# Side-chain substitutions in a nanobody against a Desulfobulbaceae thioredoxin family protein

A surface that mixes nonpolar and charged side chains poses a chemical problem: a binder must exclude water from the former while leaving the latter solvated or paired. The site considered here, on a thioredoxin family protein from Desulfobulbaceae, presented such a mixture across two helices and their neighbouring loops. All structures and binding effects were computed, and none was measured.

Target sequence: MALKLELFSSPACGKCDQVKKKLQKIADQSEGAIEFTVVNILQEMDYALKLGVLSTPAIAVNGKTAAFGLPDMEELEKILADHLTGGVE

Starting nanobody: QVQLAESGGGLVQPGGSLRLSCSASGGVSLNFFTGWYRQAPGKQRELVASILEGESTYTNYADSVKGRFTISRDNVEKRVYLEMNNLKPEDTAVYYCNARYKKGNYWGQGTQVTVSS

Modelled complex:
């Protein structure tokens, strides 16, 4: 299964465009291993609140919030690597 | 129909070195996320090292192998390597290559590494 990566964004988020571009580039480089979507918090308020997202940017991985605010790229890559590490049943 | 293949395993004395190699076939690529795992008899398979290509190259290692093992990727030969130095008996295991490509999670058949006097 592809890793589902979500960026919570809003029109008022000054840094969201930069984060979006970086995440999109990683998802593109993943050749389908990462499915990246942008969640507009103004359109998906119930979902955002369910995940505890009160401000933008925020990042969720596989339906669970992984970061609030703007993680640096090393932290983000660590989060992605940890989730991409295959569990062996 | 195994699309990943490991090589480079063998028998080595404690303190010795080996280099494992992983290659892909059948259209599978090692360009994004590749990991080396190992499984000793009676134990669960565990992550040894991983390499992720994002904005930069991110590598991660199990604490037990830090400073002794190095993961790397060669884009010309299209291989991922695990260089293992200062090998110890507790490194004895079958070593598996794993890669994420598209929606697939691919594993090789494994290569045996035995560290014994």
């Amino acid at each position: 299964m592809a890793l589902k990566l979500e960026l919570f964004s809003s029109p008022a988020c000054g840094k969201c465009d930069q984060v979006k571009k970086k995440l999109q580039k990683i998802a593109d480089q993943s050749e389908g291993a990462i499915e990246f979507t942008v969640v507009n918090i103004l359109q998906e308020m119930d979902y955002a609140l369910k995940l505890g997202v009160l401000s933008t940017p925020a990042i969720a991985v596989n339906g669970k919030t992984a970061a609030f605010g703007l993680p640096d790229m090393e932290e983000l890559e660590k989060i992605l690597a940890d989730h991409l590490t295959g569990g062996v049943e | 129909q195994v699309q990943l293949a490991e090589s480079g395993g063998g028998l080595v004395q404690p303190g010795g070195s080996l280099r494992l190699s992983c290659s892909a076939s059948g259209g599978v690529s090692l360009n994004f996320f590749t990991g080396w795992y190992r499984q000793a008899p009676g134990k669960q398979r565990e992550l040894v090292a991983s390499i992720l290509e994002g904005e930069s190259t991110y590598t991660n290692y199990a604490d037990s192998v830090k400073g002794r093992f190095t993961i790397s990727r060669d884009n010309v030969e299209k291989r991922v390597y695990l260089e293992m130095n200062n090998l110890k008996p507790e490194d004895t295991a079958v070593y598996y290559c794993n890669a994420r490509y598209k929606k697939g999670n691919y594993w090789g058949q494994g290569t045996q590494v035995t560290v014994s006097s």

Residues were numbered sequentially along each chain, not by an antibody scheme. Every substitution was made in the nanobody, and each variant was built on and compared with the baseline, the best design up to that point.

## CDR2 and its neighbours along the helices

Given Leu52 to Ile and Gly54 to Asp, the variant was expected to fall far short of the baseline in binding. Leu52 had rested on target Glu77 and Ala81, while Gly54 had only grazed target Ile26, Gln29 and Glu77. A carboxylate near Glu77 may have been unfavourable, but the variant could not be placed reliably and the two effects were not separated.

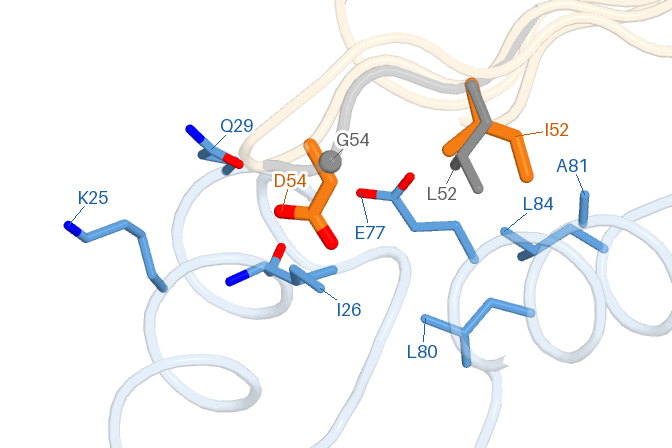
Leu52 to Ile and Gly54 to Asp, overlaid on the earlier pose near target Ile26, Gln29, Glu77 and Ala81, with old side chains gray, new ones orange and target residues blue. Dashes in these pictures mark polar contacts in a single prediction; some don't hold up in repeat predictions, and the text doesn't count them.

Tyr58 to Asp, together with Tyr101 to Lys in CDR3, was likely to be highly detrimental to binding. Tyr58 had covered target Glu77, Lys78 and Ala81, and Tyr101 had lain against target Glu31. Both rings gave way to charged groups, perhaps at the cost of packing, although no dependable pose emerged to show this.

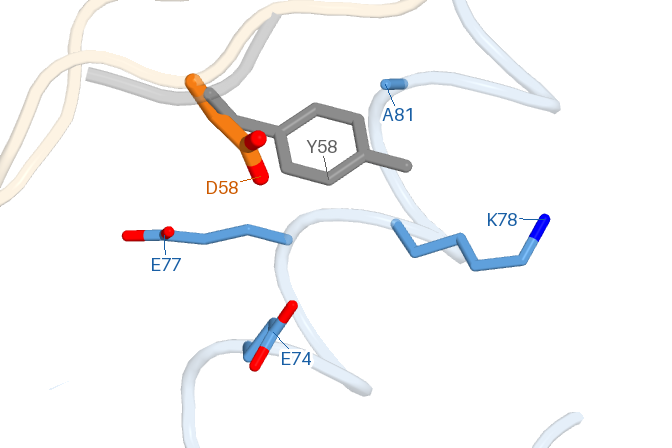
Tyr58 to Asp, overlaid on the earlier pose beside target Glu74, Glu77, Lys78 and Ala81.

The variant carrying Glu53 to Trp and Gly54 to Leu was predicted to engage the target more strongly, and became the baseline. Leu54 reached target Ile26 and Met73, whereas Trp53 found no stable partner. The added nonpolar contact may have outweighed losses elsewhere, including the hydrogen bond from binder Ser29 to target Glu31, but neither substitution was introduced alone.

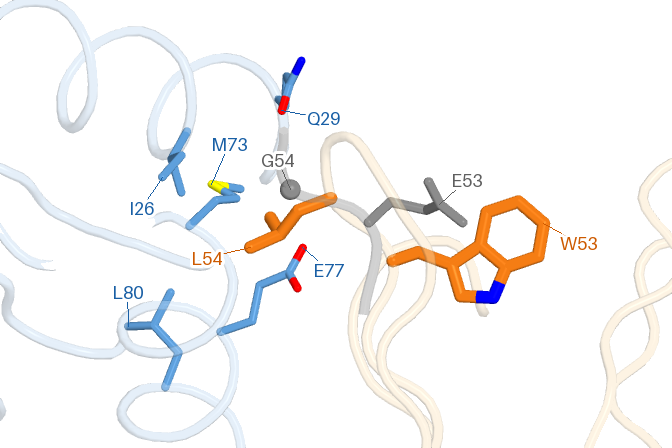
Glu53 to Trp and Gly54 to Leu, with target Ile26, Gln29, Met73, Glu77 and Leu80.

Phe32 to His in CDR1, combined with Tyr58 to His, severely compromised predicted affinity. Phe32 had been seated among target Ser30, Ala33, Ile34 and Leu84, a largely nonpolar setting that a smaller, polar imidazole would plausibly suit less well. The binding geometry was uncertain, and the change at position 58 could also have contributed.

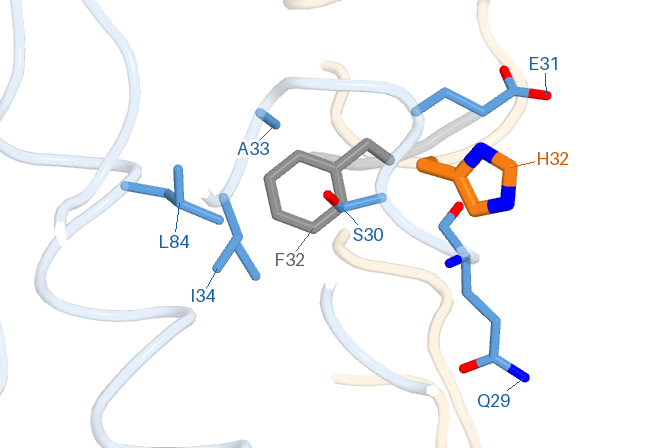
Phe32 to His, with target Ser30, Ala33, Ile34 and Leu84.

With Glu55 to Phe and, in CDR3, Asn105 to Arg, the variant was predicted to bind better, and both were carried forward. Glu55 had contacted target Met73 and formed a salt bridge with target Lys25. Phe55 gave up that ion pair and spanned both helices, packing against target Ile26, Met73, Leu76 and Glu77. Where Asn105 had made no lasting contact, Arg105 hydrogen-bonded to the backbone of target Thr85, Gly86 and Gly87. Binder Trp53 also settled against target Gln29. Either substitution could have supplied the gain.

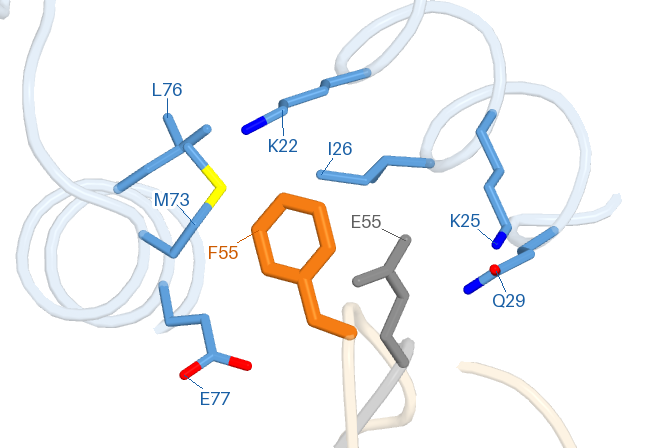
Glu55 to Phe, with target Lys25, Ile26, Met73, Leu76 and Glu77.

Given Phe32 to Met and Arg105 to Trp, binding was expected to drop well below the baseline. Methionine offered a flexible chain in place of the flat ring beside target Ile34 and Leu84, and tryptophan lacked the multiple donors that arginine had presented to the target backbone. With no trustworthy pose, both explanations remained tentative.

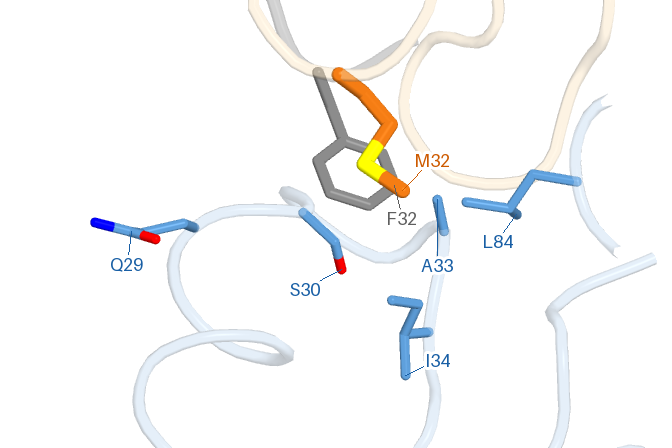
Phe32 to Met, with target Ser30, Ala33, Ile34 and Leu84.

Leu54 to Gly was likely to be beneficial for binding, and this reversion entered the baseline. Packing from this position against target Glu77 and Leu80 disappeared, while the backbone hydrogen bond to target Gln29 survived. Binder Phe32 regained target Ile26, binder Leu52 regained target Glu77, and framework Tyr37 met target Thr85. With Phe55 now occupying the space by target Ile26 and Met73, leucine may have become an obstacle to close seating.

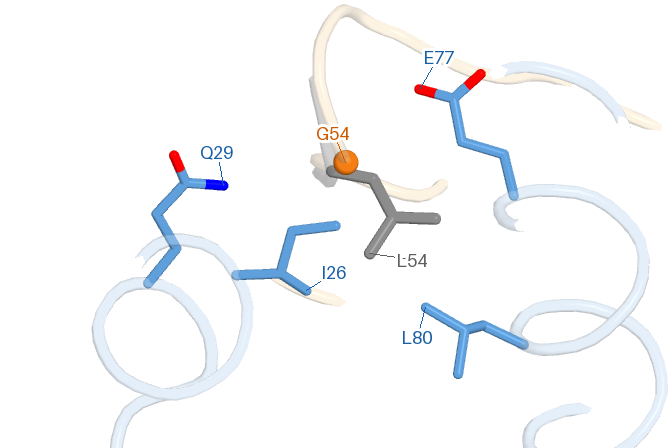
Leu54 to Gly, with target Ile26, Gln29, Glu77 and Leu80.

The Gly54 to Asp variant engaged the target far less strongly than the baseline in the prediction. Asp54 merely brushed target Gln29, the backbone hydrogen bonds to it from binder positions 53 and 54 were lost, and binder Phe55 withdrew from target Lys22 and Met73. The turn apparently accommodated a short, charged side chain poorly.

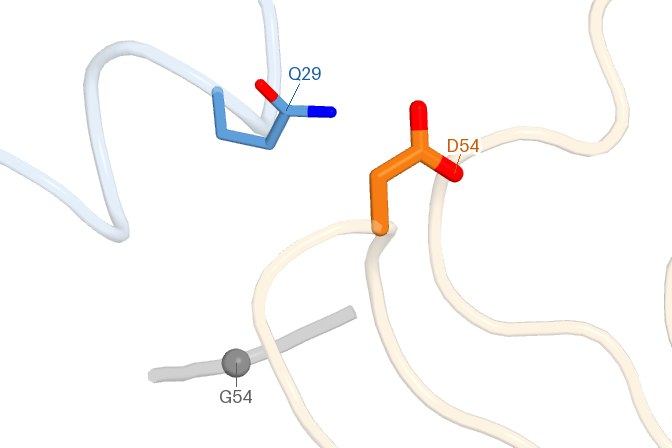
Gly54 to Asp beside target Gln29, with the earlier binder overlaid on the new pose.

## Contacts across the three CDRs

Arg100 to Val compromised predicted affinity. Valine still touched target Leu84 but could not reproduce the arginine's hydrogen bonds to the backbone of target Leu84 and Gly86. Bonds from binder Ser29 and Lys102 to target Glu31 also lapsed. Nonpolar contact alone thus seemed insufficient here at the end of the helix, where backbone carbonyls typically lack partners.

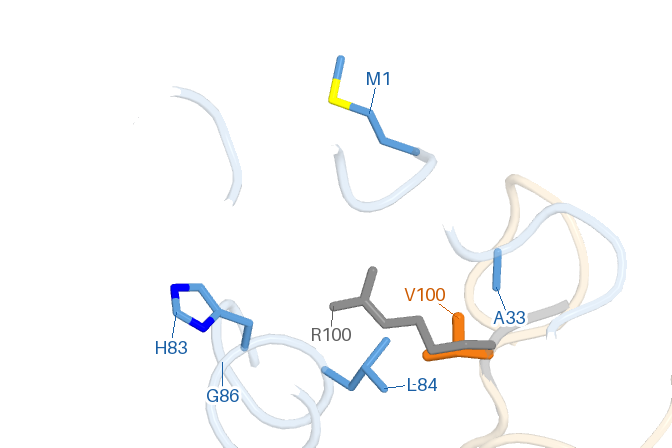
Arg100 to Val, with target His83, Leu84 and Gly86.

The Tyr58 to Asn variant probably bound worse, according to the calculation. The ring had lain across target Glu77, Lys78 and Ala81, whereas asparagine held no persistent contact, and neighbouring binder Leu52 lost target Glu77. This suggested that even a charged stretch of helix rewarded a broad side chain able to cover its aliphatic atoms.

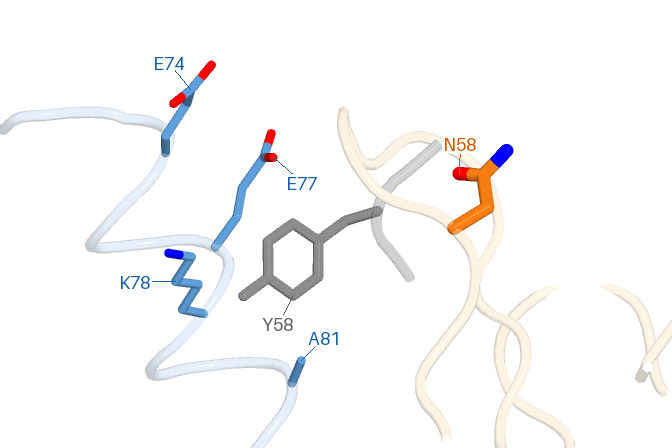
Tyr58 to Asn, with target Glu74, Glu77, Lys78 and Ala81.

Given Phe33 to Tyr and Phe55 to Glu, the variant was expected to bind more weakly than the baseline. Tyr33 kept the packing on target Leu84 and Thr85 and added a hydrogen bond to the latter. Glu55 retained target Met73 and its backbone bond to target Glu77, but shed target Lys22, Ile26 and Leu76 without recovering the salt bridge. That lost coverage was the more plausible cause.

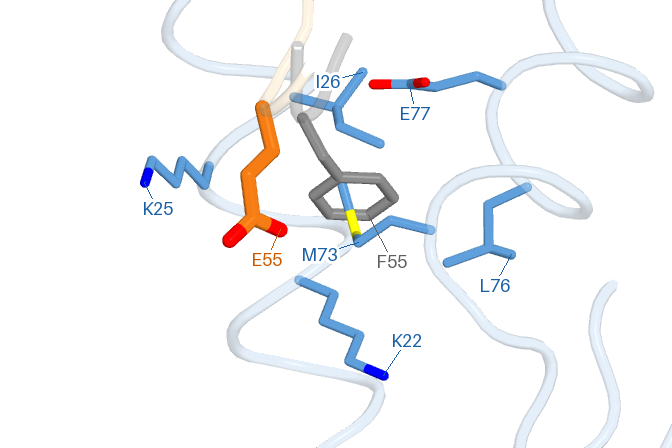
Phe55 to Glu, with target Lys22, Ile26, Met73, Leu76 and Glu77.

Arg100 to Tyr with Tyr101 to Arg was likely to be very damaging to binding. Tyr100 stayed against target Leu84 but hydrogen-bonded to the backbone of target Met1 instead of Leu84 and Gly86. Arg101 formed a salt bridge with target Glu31, yet binder Lys102 lost its backbone pairing with target Glu31 and Ala33. The new ion pair apparently did not repay the rearrangement of CDR3.

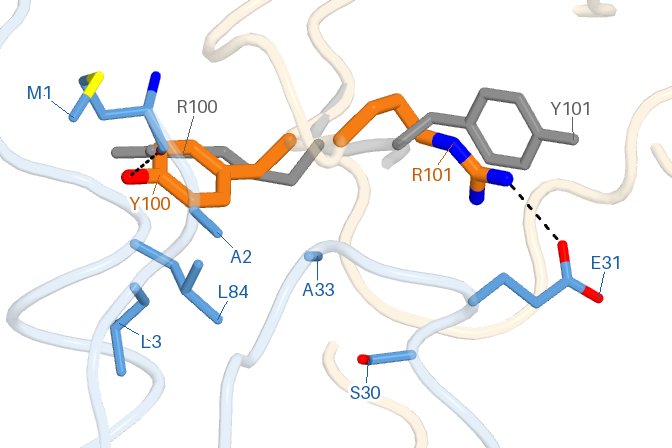
Arg100 to Tyr and Tyr101 to Arg, with target Met1, Glu31, Ala33 and Leu84.

The variant combining Phe55 to Glu and Lys102 to Arg was modelled as engaging the target much less strongly. Arg102 preserved the backbone pairing with target Glu31 and Ala33. Glu55 again left target Ile26 and Leu76 uncovered, and binder Trp53 and Gly54 lost their bonds to target Gln29. The contacts did not explain why this decline exceeded that of the Tyr33 and Glu55 pair.

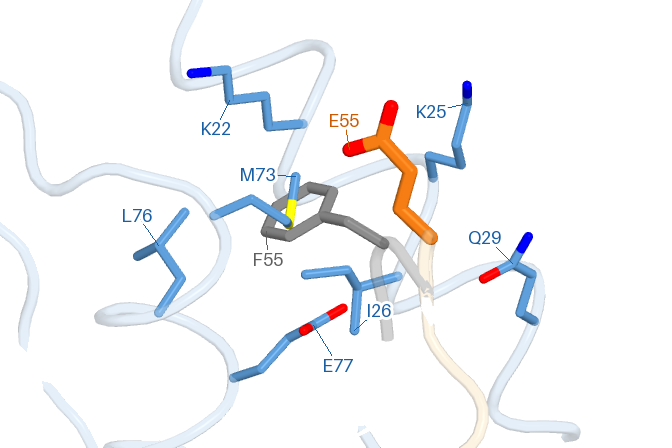
Phe55 to Glu, with target Lys22, Ile26, Gln29, Met73 and Leu76.

Phe32 to Thr and Leu52 to Lys together sharply reduced predicted affinity. Threonine was presumably too small to fill the space among target Ile26, Ala33, Ile34 and Leu84, while lysine put a charge where leucine had covered target Ala81 and Glu77. The complex was too uncertain to distinguish these possibilities.

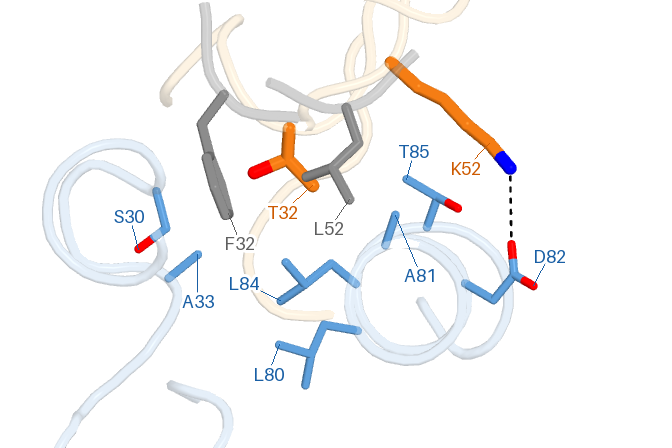
Phe32 to Thr and Leu52 to Lys, with target Ser30, Ala33, Ala81 and Leu84.

## The CDR2 turn and the CDR3 edge

With Phe55 to Trp and Ser56 to Tyr, predicted binding was about equal, and the baseline was kept. Trp55 extended the packing to target Leu23 and Leu80 and hydrogen-bonded to the backbone of target Lys22. Tyr56 added contact with target Met73, Glu74 and Glu77, while binder Trp53 ceased to pack on target Gln29. The site evidently had room for larger rings, but the extra contact brought no net gain.

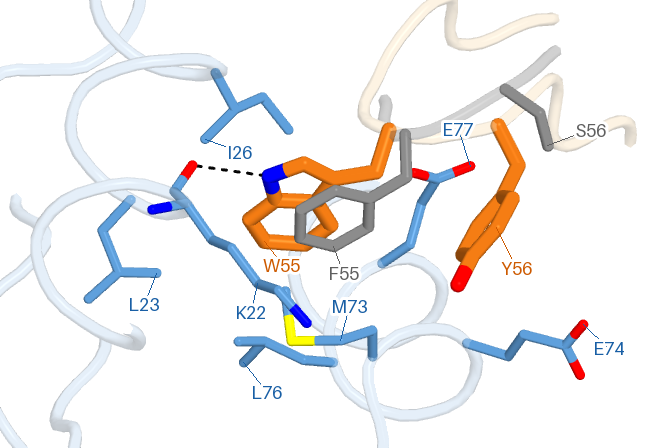
Phe55 to Trp and Ser56 to Tyr, with target Lys22, Leu23, Met73, Glu74 and Glu77.

Given Phe55 to Thr alone, the variant was expected to lag far behind the baseline in binding. Threonine touched target Lys25 and Met73 and added a hydrogen bond to target Glu77, but no longer reached target Lys22, Ile26 or Leu76. A polar bond seemed a poor exchange for a ring bridging the helices.

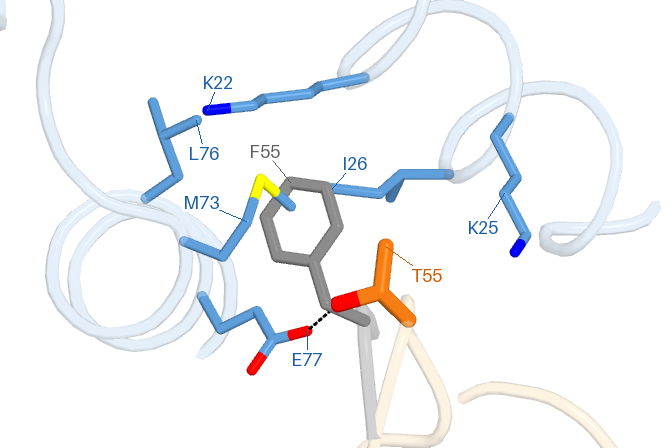
Phe55 to Thr, with target Lys25, Ile26, Met73, Leu76 and Glu77.

Trp53 to Glu with Phe55 to Glu was likely to be detrimental to binding. Trp53 had packed on target Gln29 and bonded to it through the backbone, whereas Glu53 scarcely reached it. Glu55 once more kept only target Met73 and the backbone bond to target Glu77. Since the other Glu55 variants of this baseline also declined, the contribution of Trp53 remained unresolved.

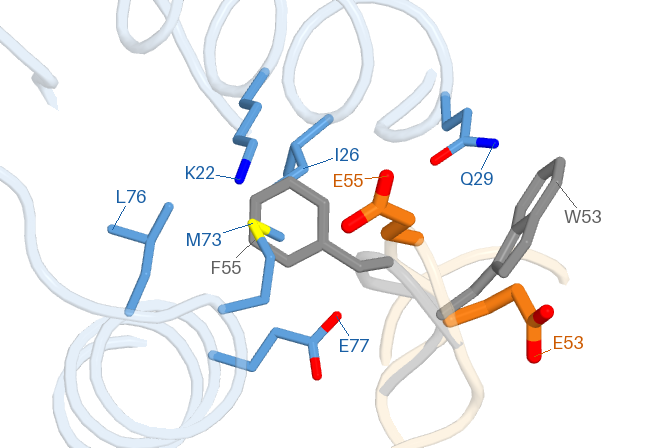
Trp53 to Glu and Phe55 to Glu, with target Ile26, Gln29, Met73 and Leu76.

The variant with Ser56 to Thr and Tyr101 to Pro was computed to engage the target far more weakly. Thr56 retained the backbone bond to target Glu77 and added another hydrogen bond to it. Pro101 lay against target Leu84 and Thr85 instead of Glu31, and binder Lys102 lost its backbone pairing with target Glu31. Proline's constrained backbone may have distorted CDR3, although it was not tested separately.

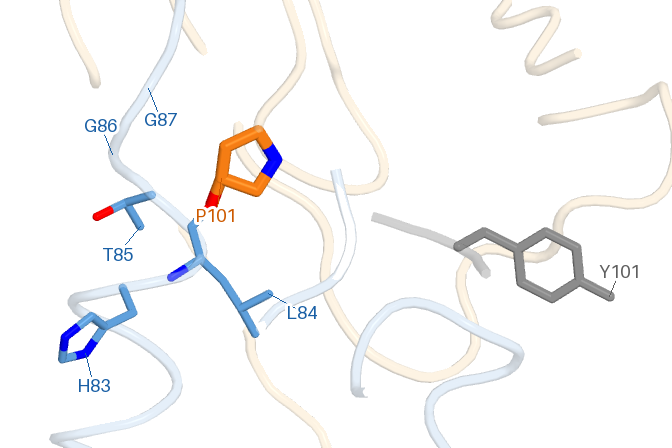
Tyr101 to Pro near target Leu84, Thr85 and Gly86, with the earlier binder overlaid on the new pose.

Ser56 to Asn and Lys103 to Arg left predicted affinity essentially unchanged and were not adopted. Both positions kept their backbone hydrogen bonds, to target Glu77 and Met1 respectively, which may explain the tolerance. Arg103 added a salt bridge with target Glu35 without evident benefit.

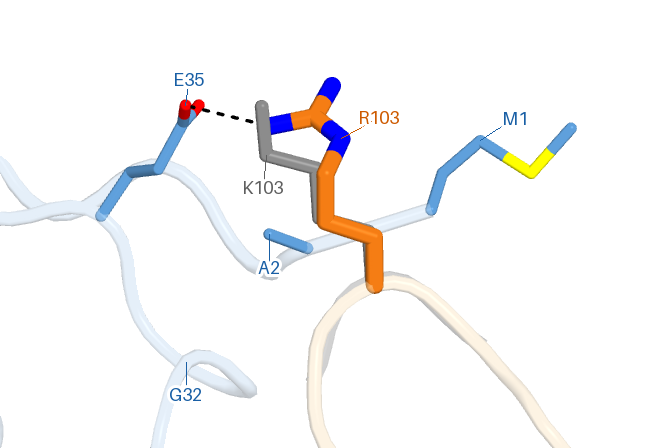
Lys103 to Arg, with target Met1, Ala2, Gly32 and Glu35.

## The assembled interface

The best design carried Glu53 to Trp, Glu55 to Phe and Asn105 to Arg, with position 54 restored to glycine. It was predicted to bind far better than the starting nanobody, with moderate confidence in the modelled interface.

Final nanobody: QVQLAESGGGLVQPGGSLRLSCSASGGVSLNFFTGWYRQAPGKQRELVASILWGFSTYTNYADSVKGRFTISRDNVEKRVYLEMNNLKPEDTAVYYCNARYKKGRYWGQGTQVTVSS

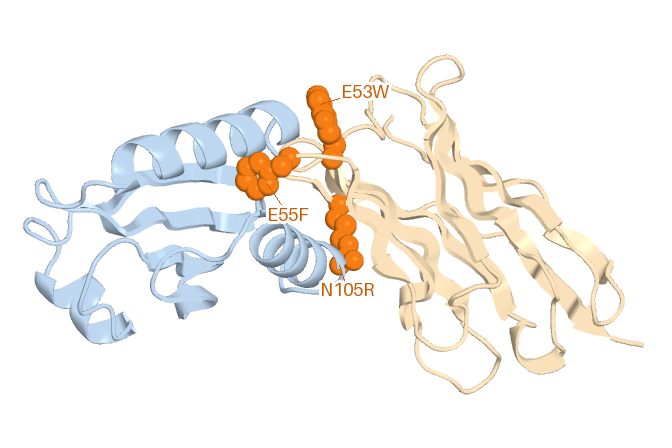
The final complex, with the target pale blue, the binder pale orange and side chains differing from the start shown as orange spheres.

The predictions favoured a large aromatic residue at binder position 55, bridging target Ile26, Met73 and Leu76, with glycine beside it at 54 and Tyr58 covering target Glu77, Lys78 and Ala81. Binder Phe32, near target Ile34 and Leu84, and Leu52, on target Ala81, also appeared worth keeping, although they were replaced only in paired substitutions. In CDR3, the preferred arrangement had Arg100 bonding to the target backbone around Leu84 and Gly86, and preserved the backbone pairing of binder Lys102 with target Glu31 and Ala33. Binder Arg105, Trp53 and Tyr101 belonged to this arrangement, but their individual contributions were not isolated.

The predictions disfavoured aspartate at binder position 54, small or acidic residues at 55, a short polar residue at 58 and valine at 100. Added salt bridges or hydrogen bonds did not compensate when aromatic packing or backbone pairing was lost.